Recognition of an acidic helical surface by a nanobody

One arginine stood out on this site, a positive charge beside a surface crowded with glutamates. It belonged to the target, a putative transcriptional regulator of the TetR/AcrR family from Paenibacillaceae, and the binder was a nanobody of 113 residues. Every structure and outcome described here was computed, and none rests on a binding measurement.

Target sequence: MSHYEYLDKSVVRTRLLLHAAILDLIDDRPYASVSVTDITKKAGVNRVTFYSYYSSKAELMEEIIEEKFNEYFSIVECIEPLKDIDQLMAGLEIYFRKSLHHISLNVKFYRILLSGALLEYKDQFEKRLHVCLKQILRKAEINGGKKSPVDLDFYIEWTIGGTIHIIHKWLASGMSTSQEQFMKQMLLISAVSSKLFGTSGDAFVT

Starting nanobody: EVQLVESGGGVVQPGGSLRLSCVASRITDRGRSIAWYRQTPGNQRDWLATIYRSGYIKYADSVKGRFTVSRDNAKNTVYLQMNSLRPEDTALYYCRDFLEDYWGQGTLVTVSS

Predicted starting complex, target first:
């Protein structure tokens, strides 16, 4: 045990104080305007302690992003291969329930991220969602033997854009709609759009 | 571009131990956050643990108490110490730079009686 194996409680506490401090500050004003001194004063730690963990505010922010993205995208990676519409909808319900629960435990982070206050990281989040959703939908096309009548990238961008927007509004309202009711609305919209992958395409002729 | 190389895999009997290494062969940002995963044939990759650049470590419940992550910043190496190995731990083990979404090529661990 010549190397670090476990963090003691003071290291865990200091890290959490620094994470909370930077999120509190960028909730009030632009990220670029926040200094390490501002963060350390807010967190109640000295600058020497900050620099023992991070070389810059960017490294602190990157750690927060890495932790939240790791938690979020592990949920996406658990979606089972889709064989039919019923399995698609069951998989989406599990995904929405887990992802909305994770978001509800991390409201300040996701409110800041989805607002575009950290535009580079919002773009990274959206790009990874695009890759993940594209992989899922391509496997659904192969397994189902039916090619969608809509361009896959077009559908994905439309879906991600709309979803991020309504989640951001929901967080900004203080989650005025219950998580269950919010998820029900997302599932209803998804049930309509899932027909792009489970039908011959005639369902969209009016 | 960052390259990650896993090593230390091999064949071990149940109850044995192995220590895996993840070496960054070229580092643009020192003290990067590194995650360990494993994959069995026909299954999705399972997250095992992450060490963050602050030194904070998070473990999956399935390996907590048996697996330990450590870092040697002087060697740009992250270790996975695996103790009390079981046949179900047989898998291809990967390290991952989570922010860049880059994976190593993997190192095989076989636990057989």
């Amino acid at each position: 045990m010549s190397h670090y194996e476990y963090l003691d409680k003071s290291v865990v506490r200091t890290r959490l104080l620094l994470h909370a401090a930077i999120l509190d500050l960028i909730d009030d004003r632009p990220y670029a305007s926040v200094s390490v001194t501002d963060i350390t004063k807010k967190a109640g730690v000295n600058r020497v302690t900050f620099y023992s963990y991070y070389s810059s505010k960017a490294e602190l922010m990157e750690e927060i992003i890495e932790e939240k993205f790791n938690e979020y995208f592990s949920i996406v990676e658990c979606i089972e291969p889709l064989k039919d519409i019923d399995q698609l909808m069951a998989g989406l319900e599990i995904y929405f329930r887990k992802s909305l629960h994770h978001i509800s435990l991390n409201v300040k982070f996701y409110r800041i991220l989805l607002s575009g206050a950290l535009l580079e990281y919002k773009d990274q989040f959206e790009k990874r969602l695009h890759v993940c959703l594209k992989q899922i939908l391509r496997k659904a096309e192969i397994n189902g033997g039916k090619k969608s009548p809509v361009d896959l990238d077009f559908y994905i961008e439309w879906t991600i854009g709309g979803t991020i927007h309504i989640i951001h509004k929901w967080l900004a309202s203080g989650m005025s709609t219950s998580q269950e009711q919010f998820m029900k609305q997302m599932l209803l919209i998804s049930a309509v759009s899932s027909k792009l992958f489970g039908t011959s395409g005639d369902a969209f002729v009016t | 571009e960052v390259q990650l190389v896993e090593s230390g895999g091999g064949v071990v009997q149940p109850g044995g131990s192995l220590r895996l290494s993840c070496v960054a062969s070229r580092i643009t940002d020192r003290g990067r956050s590194i995650a360990w995963y494993r994959q069995t044939p026909g299954n999705q990759r399972d997250w095992l643990a992450t060490i963050y650049r602050s030194g904070y470590i998070k473990y999956a419940d399935s390996v907590k108490g048996r697996f330990t992550v450590s870092r040697d910043n002087a060697k740009n190496t992250v270790y996975l110490q695996m103790n009390s190995l079981r046949p179900e731990d047989t898998a291809l083990y990967y390290c991952r730079d989570f922010l860049e979404d880059y994976w190593g090529q993997g190192t095989l661990v076989t636990v057989s009686s």

Residues are numbered sequentially along each chain, without antibody numbering conventions. In the starting model, the binder's CDR2 loop lay against target Glu59, Glu62, Glu63, Glu66 and Glu67, while CDR3 reached target Phe69, Asn70 and that arginine, Arg128. Each step altered the best design so far, the incumbent, and was compared with it.

Step 1. Asp29Pro/Glu100Arg was predicted to boost binding. In CDR3, binder Glu100 had no lasting partner, whereas Arg100 formed a salt bridge with target Glu62. Binder position 29, in CDR1, made no stable contact before or after, and binder Arg53 lost its bridge to target Glu66. Trading two acids for a proline and a base plausibly suited this acidic surface, though their contributions could not be separated. Both changes were kept.

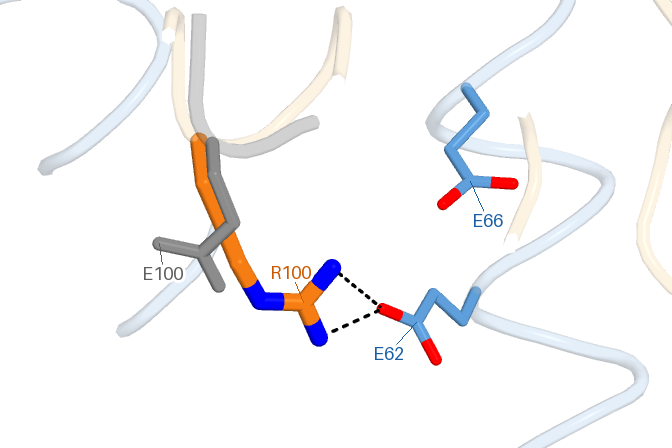
Glu100Arg near target Glu62 and Glu66, with the old side chain in gray, the new one in orange and target residues in blue. The close-ups each come from a single predicted structure, whose polar contacts are dashed; the text counts only contacts that most of the models share.

Step 2. With Tyr52Ser/Leu99Phe, predicted binding was sharply reduced. In the incumbent, binder Tyr52 of CDR2 lay across target Glu63, Glu66 and Glu67, and binder Leu99 of CDR3 rested on target Glu62, Glu66 and Phe69. The variant could not be placed reliably. Serine removed a broad ring and phenylalanine added bulk, and either could have spoiled the fit.

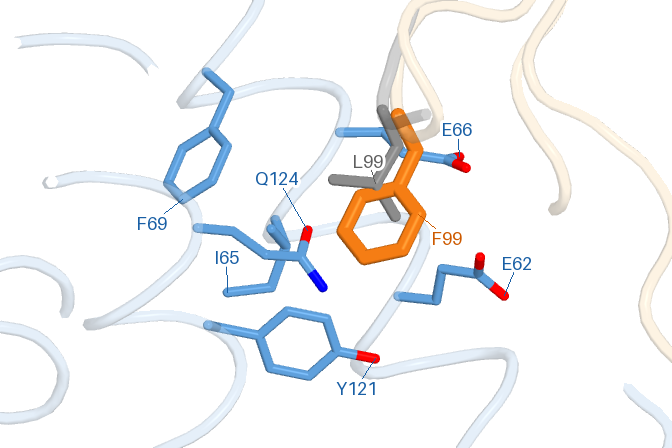
Leu99Phe, overlaid on the earlier design's pose, among target Glu62, Glu66, Phe69 and Tyr121.

Step 3. Arg30Lys/Tyr52His was computed to be highly unfavorable. Binder Arg30, in CDR1, had hydrogen-bonded to the backbone of target Tyr51. Lysine keeps the charge but lacks arginine's spread of donors, while histidine would cover less of the target glutamates than binder Tyr52 did. No dependable model of the complex emerged to show which mattered.

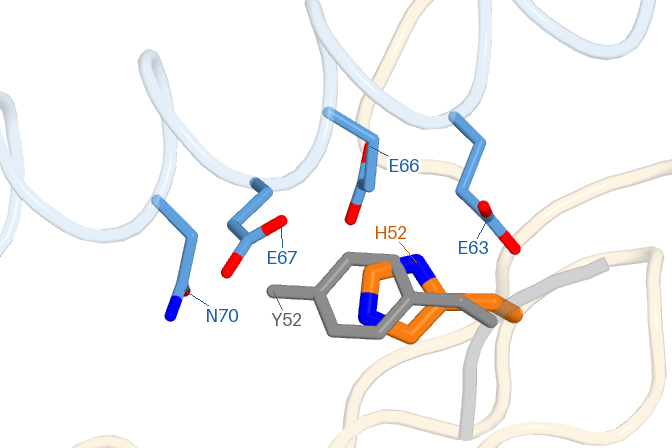
Tyr52His beside target Glu63, Glu66, Glu67 and Asn70.

Step 4. Ile57Tyr/Leu99Val was inferior by the score. Binder Ile57, in CDR2, had no persistent contact to lose. Valine at binder position 99 is shorter than leucine and may have fallen short of target Glu62, Glu66 and Phe69, but the variant's position on the target was uncertain. The incumbent from step 1 remained.

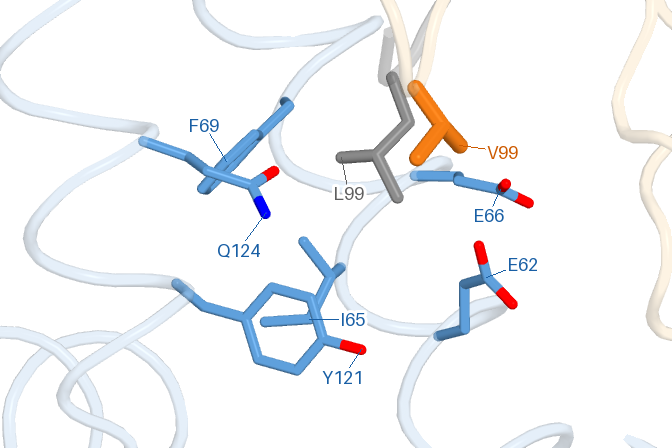
Leu99Val, superimposed on the earlier design's pose, near target Glu62, Glu66 and Phe69.

Step 5. Ile57Leu/Arg96Ser was expected to enhance affinity. Binder Arg96, in CDR3, had bridged to target Glu77 but also sat close to the like charge of target Arg128. Neither Ser96 nor Leu57 held a steady contact. The backbone of binder Leu99 gained a hydrogen bond to target Arg128, although binder Asp97 now approached the acidic target Glu66. Relief of repulsion near the target arginine may have outweighed the lost bridge. This variant became the incumbent.

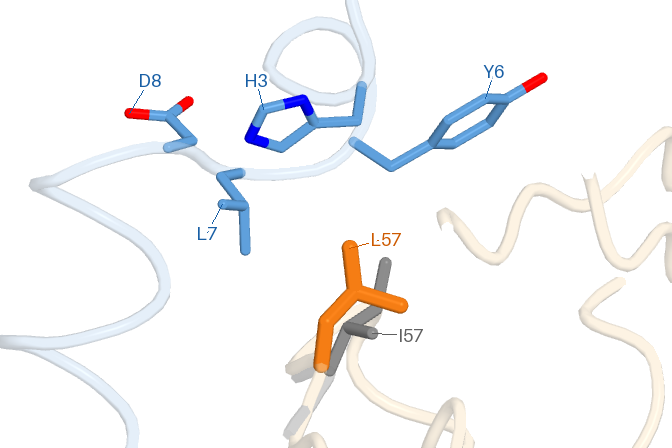
Ile57Leu near target His3, Tyr6, Leu7 and Asp8.

Step 6. Leu99Tyr/Asp101Glu was predicted to diminish binding greatly. Binder Leu99 had nestled against target Glu62 and Glu66, while Asp101, also in the binder's CDR3, only grazed target Arg128. No trustworthy arrangement was found for the variant. A tyrosine ring may have been too large for the leucine's place, though the longer acid could have contributed.

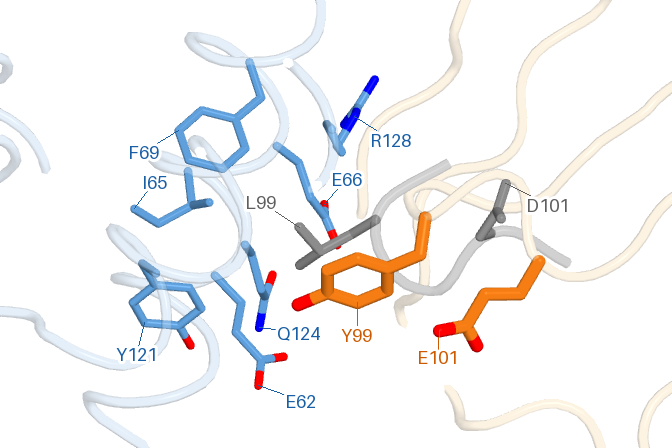
Leu99Tyr/Asp101Glu with target Glu62, Glu66, Tyr121 and Arg128.

Step 7. Leu57Phe/Asp101Leu proved far inferior by the score and yielded no reliable complex. The old contacts did little to explain this, since binder Leu57 had no regular partner and binder Asp101 scarcely met target Arg128. The aspartate may have helped to shape CDR3 or to offset the nearby positive charge.

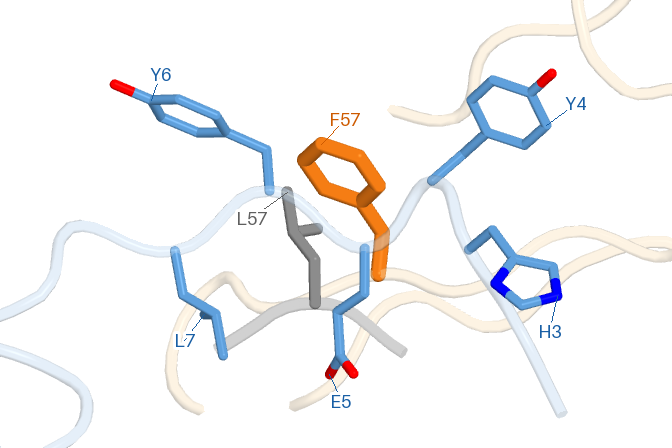
Leu57Phe alongside target His3, Tyr4, Glu5, Tyr6 and Leu7.

Step 8. For Tyr52Leu/Leu57Ile, predicted binding was reduced. Binder Leu52 still touched target Glu63 and Glu67, but it lost the tyrosine's packing against target Glu66 and its hydrogen bond to target Asn70. Binder Ile57, restored from the starting design, just brushed target Leu7. The lost contacts suggested that position 52 benefited from both a broad ring and a hydroxyl group.

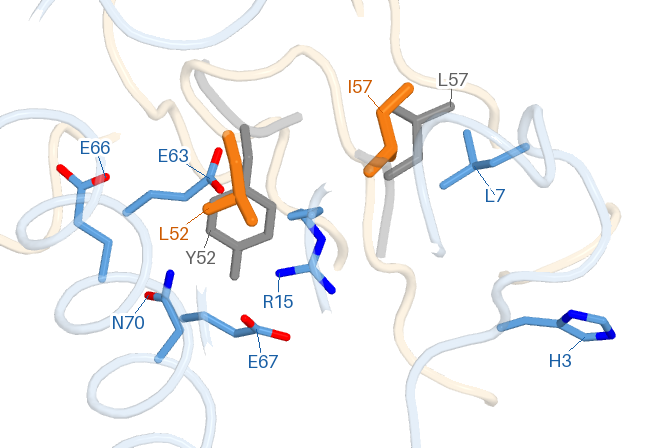
Tyr52Leu/Leu57Ile with target Leu7, Glu63, Glu66, Glu67 and Asn70.

Step 9. Phe98Tyr/Arg100Gly was expected to reduce affinity severely. Binder Phe98, in CDR3, had lain against target Phe69, Asn70, Phe73 and Arg128, with a backbone hydrogen bond to the last. Tyrosine added a hydroxyl to that ring, while glycine removed the side chain that bridged to target Glu62 and probably loosened the loop. The pose became uncertain, leaving the cause unresolved.

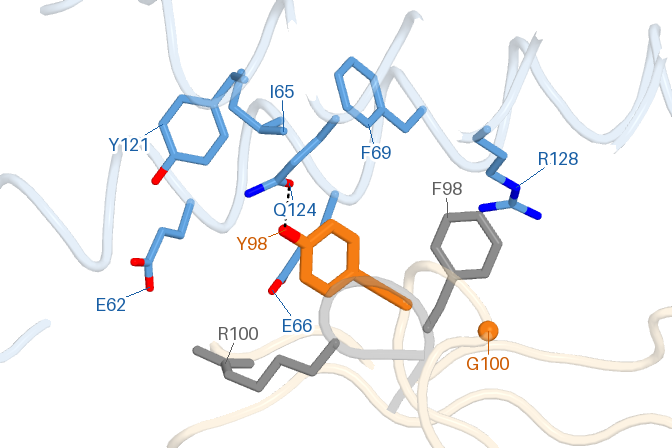
Phe98Tyr/Arg100Gly near target Glu62, Glu66, Phe69 and Arg128.

Step 10. Lys58Asn/Phe98Val was computed to be unfavorable. In CDR2, neutral Asn58 gave up the salt bridge from binder Lys58 to target Glu71. Binder Val98 kept only a glancing contact with target Arg128, and the backbone bond from binder Leu99 to that arginine disappeared. New packing between binder Tyr56 and target Leu7 apparently did not compensate.

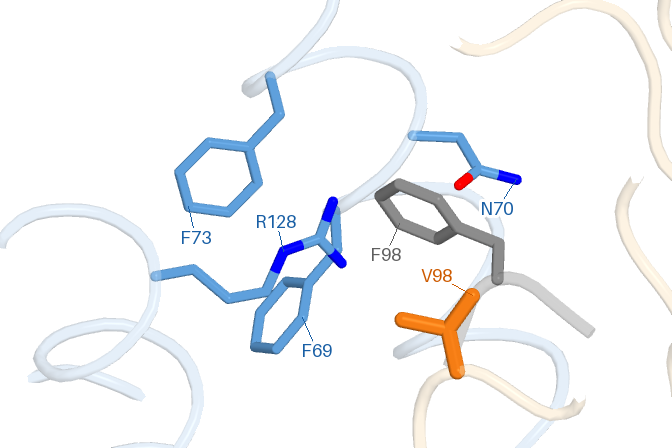
Phe98Val facing target Phe69, Asn70, Phe73 and Arg128.

Step 11. A large drop in predicted binding followed Arg30Lys/Leu99Arg, and no credible pose was obtained. In the incumbent, binder Arg30 hydrogen-bonded to the backbone of target Tyr51, Ser52 and Tyr53 and leaned on target Tyr53 and Tyr54, a network that lysine would struggle to reproduce. Arginine at binder position 99 offered charge to the neighboring target glutamates, but perhaps in the wrong shape.

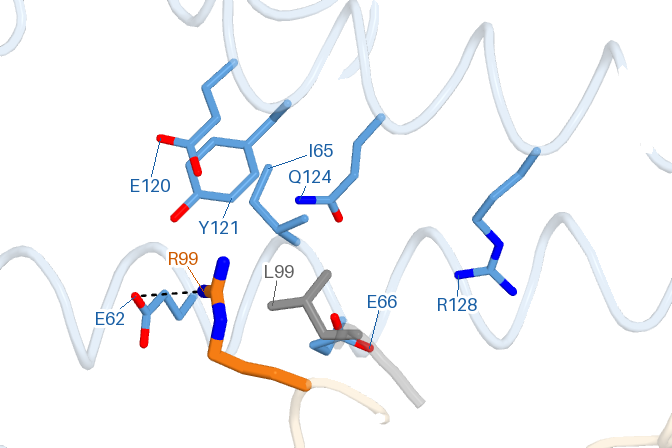
Leu99Arg among target Glu62, Glu66, Tyr121 and Arg128.

Step 12. Ser54Asn/Tyr56Phe, both in CDR2, was predicted to diminish binding markedly. Binder Ser54 had fitted against target Tyr54 and hydrogen-bonded to target Glu63 through both backbone and side chain. Binder Tyr56 had rested on target Val12 and Arg15. The variant's placement was doubtful, so crowding by asparagine and loss of the tyrosine hydroxyl both remained possible causes.

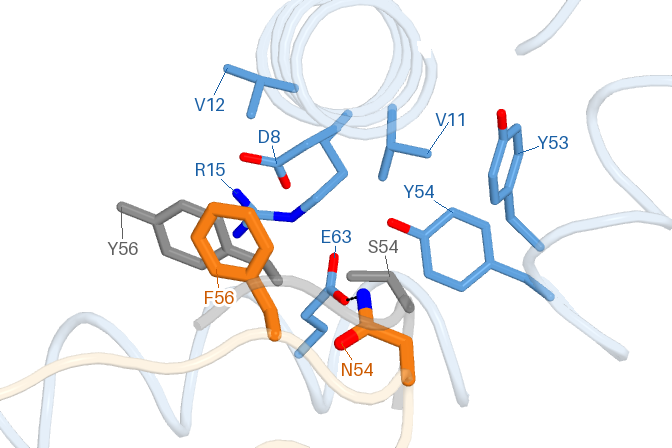
Ser54Asn/Tyr56Phe with target Val12, Arg15, Tyr54 and Glu63.

Step 13. Tyr56Ser/Phe98Asp was computed to be strongly unfavorable. Two binder rings went at once, one from target Val12 and Arg15 and the other from the patch around target Phe69, Phe73 and Arg128. With no well-defined complex to inspect, the loss could not be assigned to either change alone.

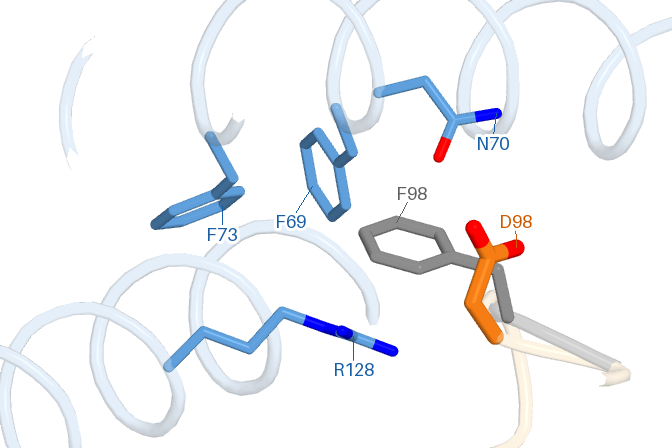
Phe98Asp, laid onto the earlier design's pose, near target Phe69, Asn70, Phe73 and Arg128.

Step 14. Gly55Lys/Phe98Gly was expected to reduce affinity. Binder Lys55, in CDR2, found no partner, and Gly98 replaced the ring's contacts with a backbone hydrogen bond to target Asn70. CDR3 appeared to shift: binder Leu99 and Arg100 both left target Glu62, and Arg100 came against the like charge of target Arg128. That exchange of attraction for repulsion probably cost more than was gained as binder Asp97 withdrew from target Glu66. The step 5 incumbent stood.

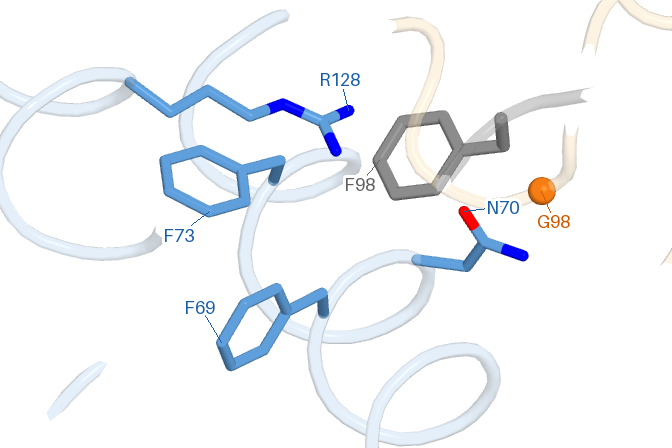
Phe98Gly opposite target Phe69, Asn70, Phe73 and Arg128.

Step 15. Tyr52Val/Arg53Pro ranked far below the incumbent by the score, with no convincing pose. Binder Arg53 had formed salt bridges with target Glu59 and Glu62. Proline has neither that charge nor a backbone donor, and valine lacks the ring and hydroxyl of binder Tyr52. Together they probably stripped CDR2 of much of its hold on the glutamates.

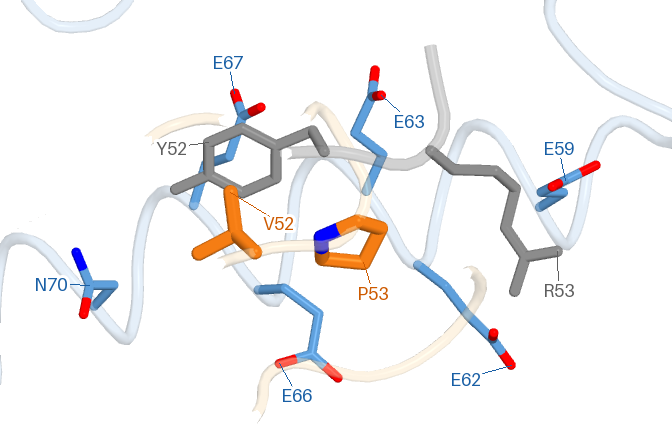
Tyr52Val/Arg53Pro against target Glu59, Glu62, Glu63, Glu66, Glu67 and Asn70.

Step 16. With Pro29Leu/Ile51Val/Arg53Lys/Phe98Asp, predicted binding was improved. Binder positions 29 and 51 stayed without stable contacts. Binder Lys53 bridged to target Glu62 and Glu66 instead of Glu59 and Glu62, and its backbone bonded to target Glu63. Binder Asp98 exchanged the ring's contacts for a hydrogen bond to target Asn70. Elsewhere, binder Lys58 gained a bridge to target Glu67, and framework Gln44 and Trp47 settled against target Gln135 and Asn70, respectively. Binder Arg30 and Leu99 lost their bonds to target Ser52 and Arg128, respectively. No single change could be credited, but the ring at 98 was evidently dispensable here, which cast suspicion on Tyr56Ser in step 13. All four changes were carried forward.

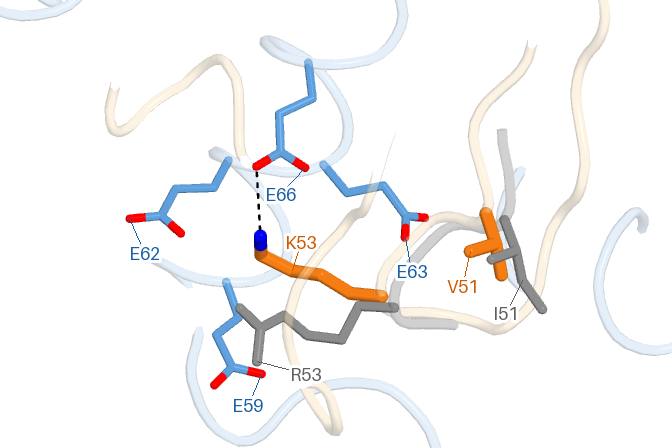
Ile51Val/Arg53Lys near target Glu59, Glu62, Glu63 and Glu66.

Step 17. Lys53Arg/Leu99Phe was expected to reduce affinity substantially, and the complex could no longer be modelled with confidence. Binder Lys53 had bridged target Glu62 and Glu66, and binder Leu99 had fitted among those acids and target Tyr121. Since arginine had served at 53 in earlier incumbents, while phenylalanine at 99 also featured in step 2, the ring was the likelier cause.

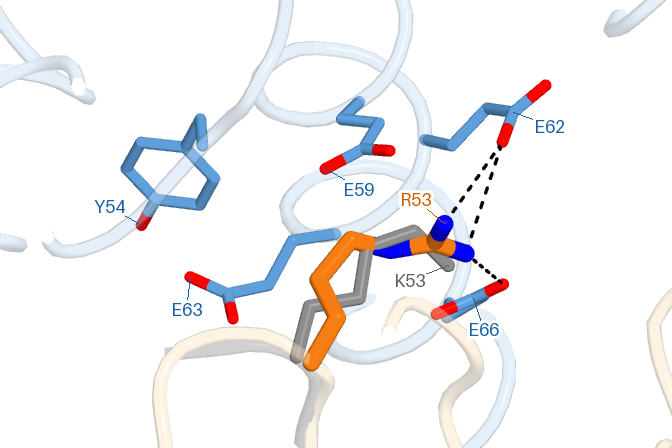
Lys53Arg beside target Tyr54, Glu59, Glu62, Glu63 and Glu66.

Step 18. Leu57His/Asp98Glu was superior by the score. Binder His57 lay against target Glu5, where leucine had made no steady contact. Binder Glu98 kept the hydrogen bond to target Asn70 and added a salt bridge to target Arg128, presumably because its extra methylene gave it the reach. Either contact may have contributed, and both changes were retained.

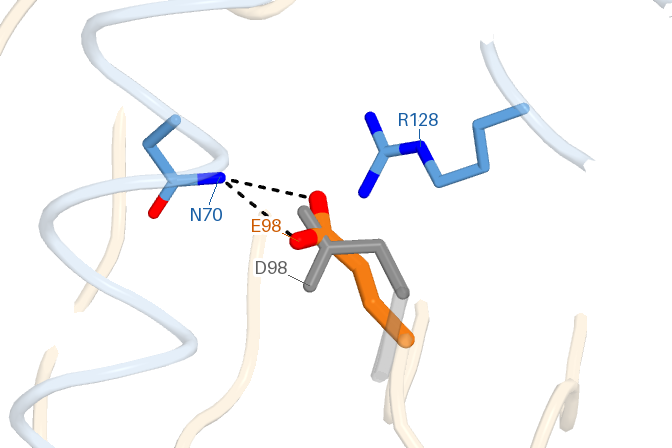
Asp98Glu with target Asn70 and Arg128.

The step 18 design was the best overall, with a confidently modelled interface and predicted binding far above that of the start. Its net changes were Asp29Leu/Ile51Val/Arg53Lys/Ile57His/Arg96Ser/Phe98Glu/Glu100Arg.

Final nanobody: EVQLVESGGGVVQPGGSLRLSCVASRITLRGRSIAWYRQTPGNQRDWLATVYKSGYHKYADSVKGRFTVSRDNAKNTVYLQMNSLRPEDTALYYCSDELRDYWGQGTLVTVSS

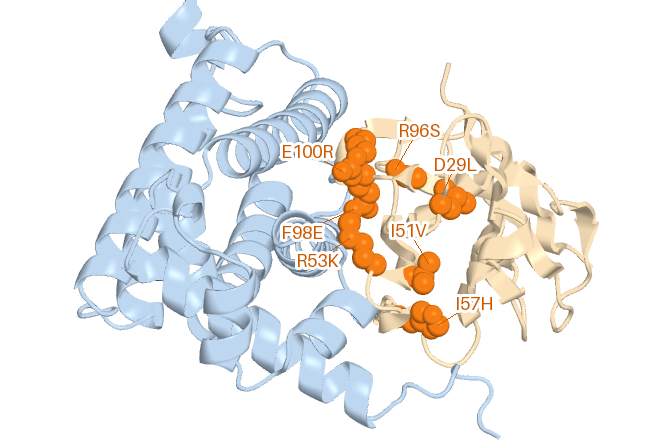
The whole final complex, with the target in pale blue, the binder in pale orange and the side chains that differ from the start as orange spheres.

The predictions favored a binder that matched charge locally. Basic side chains at binder positions 53, 58 and 100 met target Glu62, Glu66, Glu67 and Glu71. Near target Arg128 the preference reversed, favoring a small neutral residue at binder position 96 and an acid at 98 long enough to reach the arginine while bonding to target Asn70.

Between these charges, the models favored particular shapes in the binder: tyrosine at 52 to cover the glutamates and bond to target Asn70, a small serine at 54 for target Glu63, tyrosine at 56 against target Val12 and Arg15, and leucine at 99 beside target Tyr121. Histidine at 57 added a peripheral contact, and arginine at 30 appeared worth keeping. Because changes always came in groups, these preferences remained inferences. The predictions argued against smaller residues at 52, any tested replacement of Leu99, removal of the basic side chains facing the glutamates, and positive charge close to target Arg128.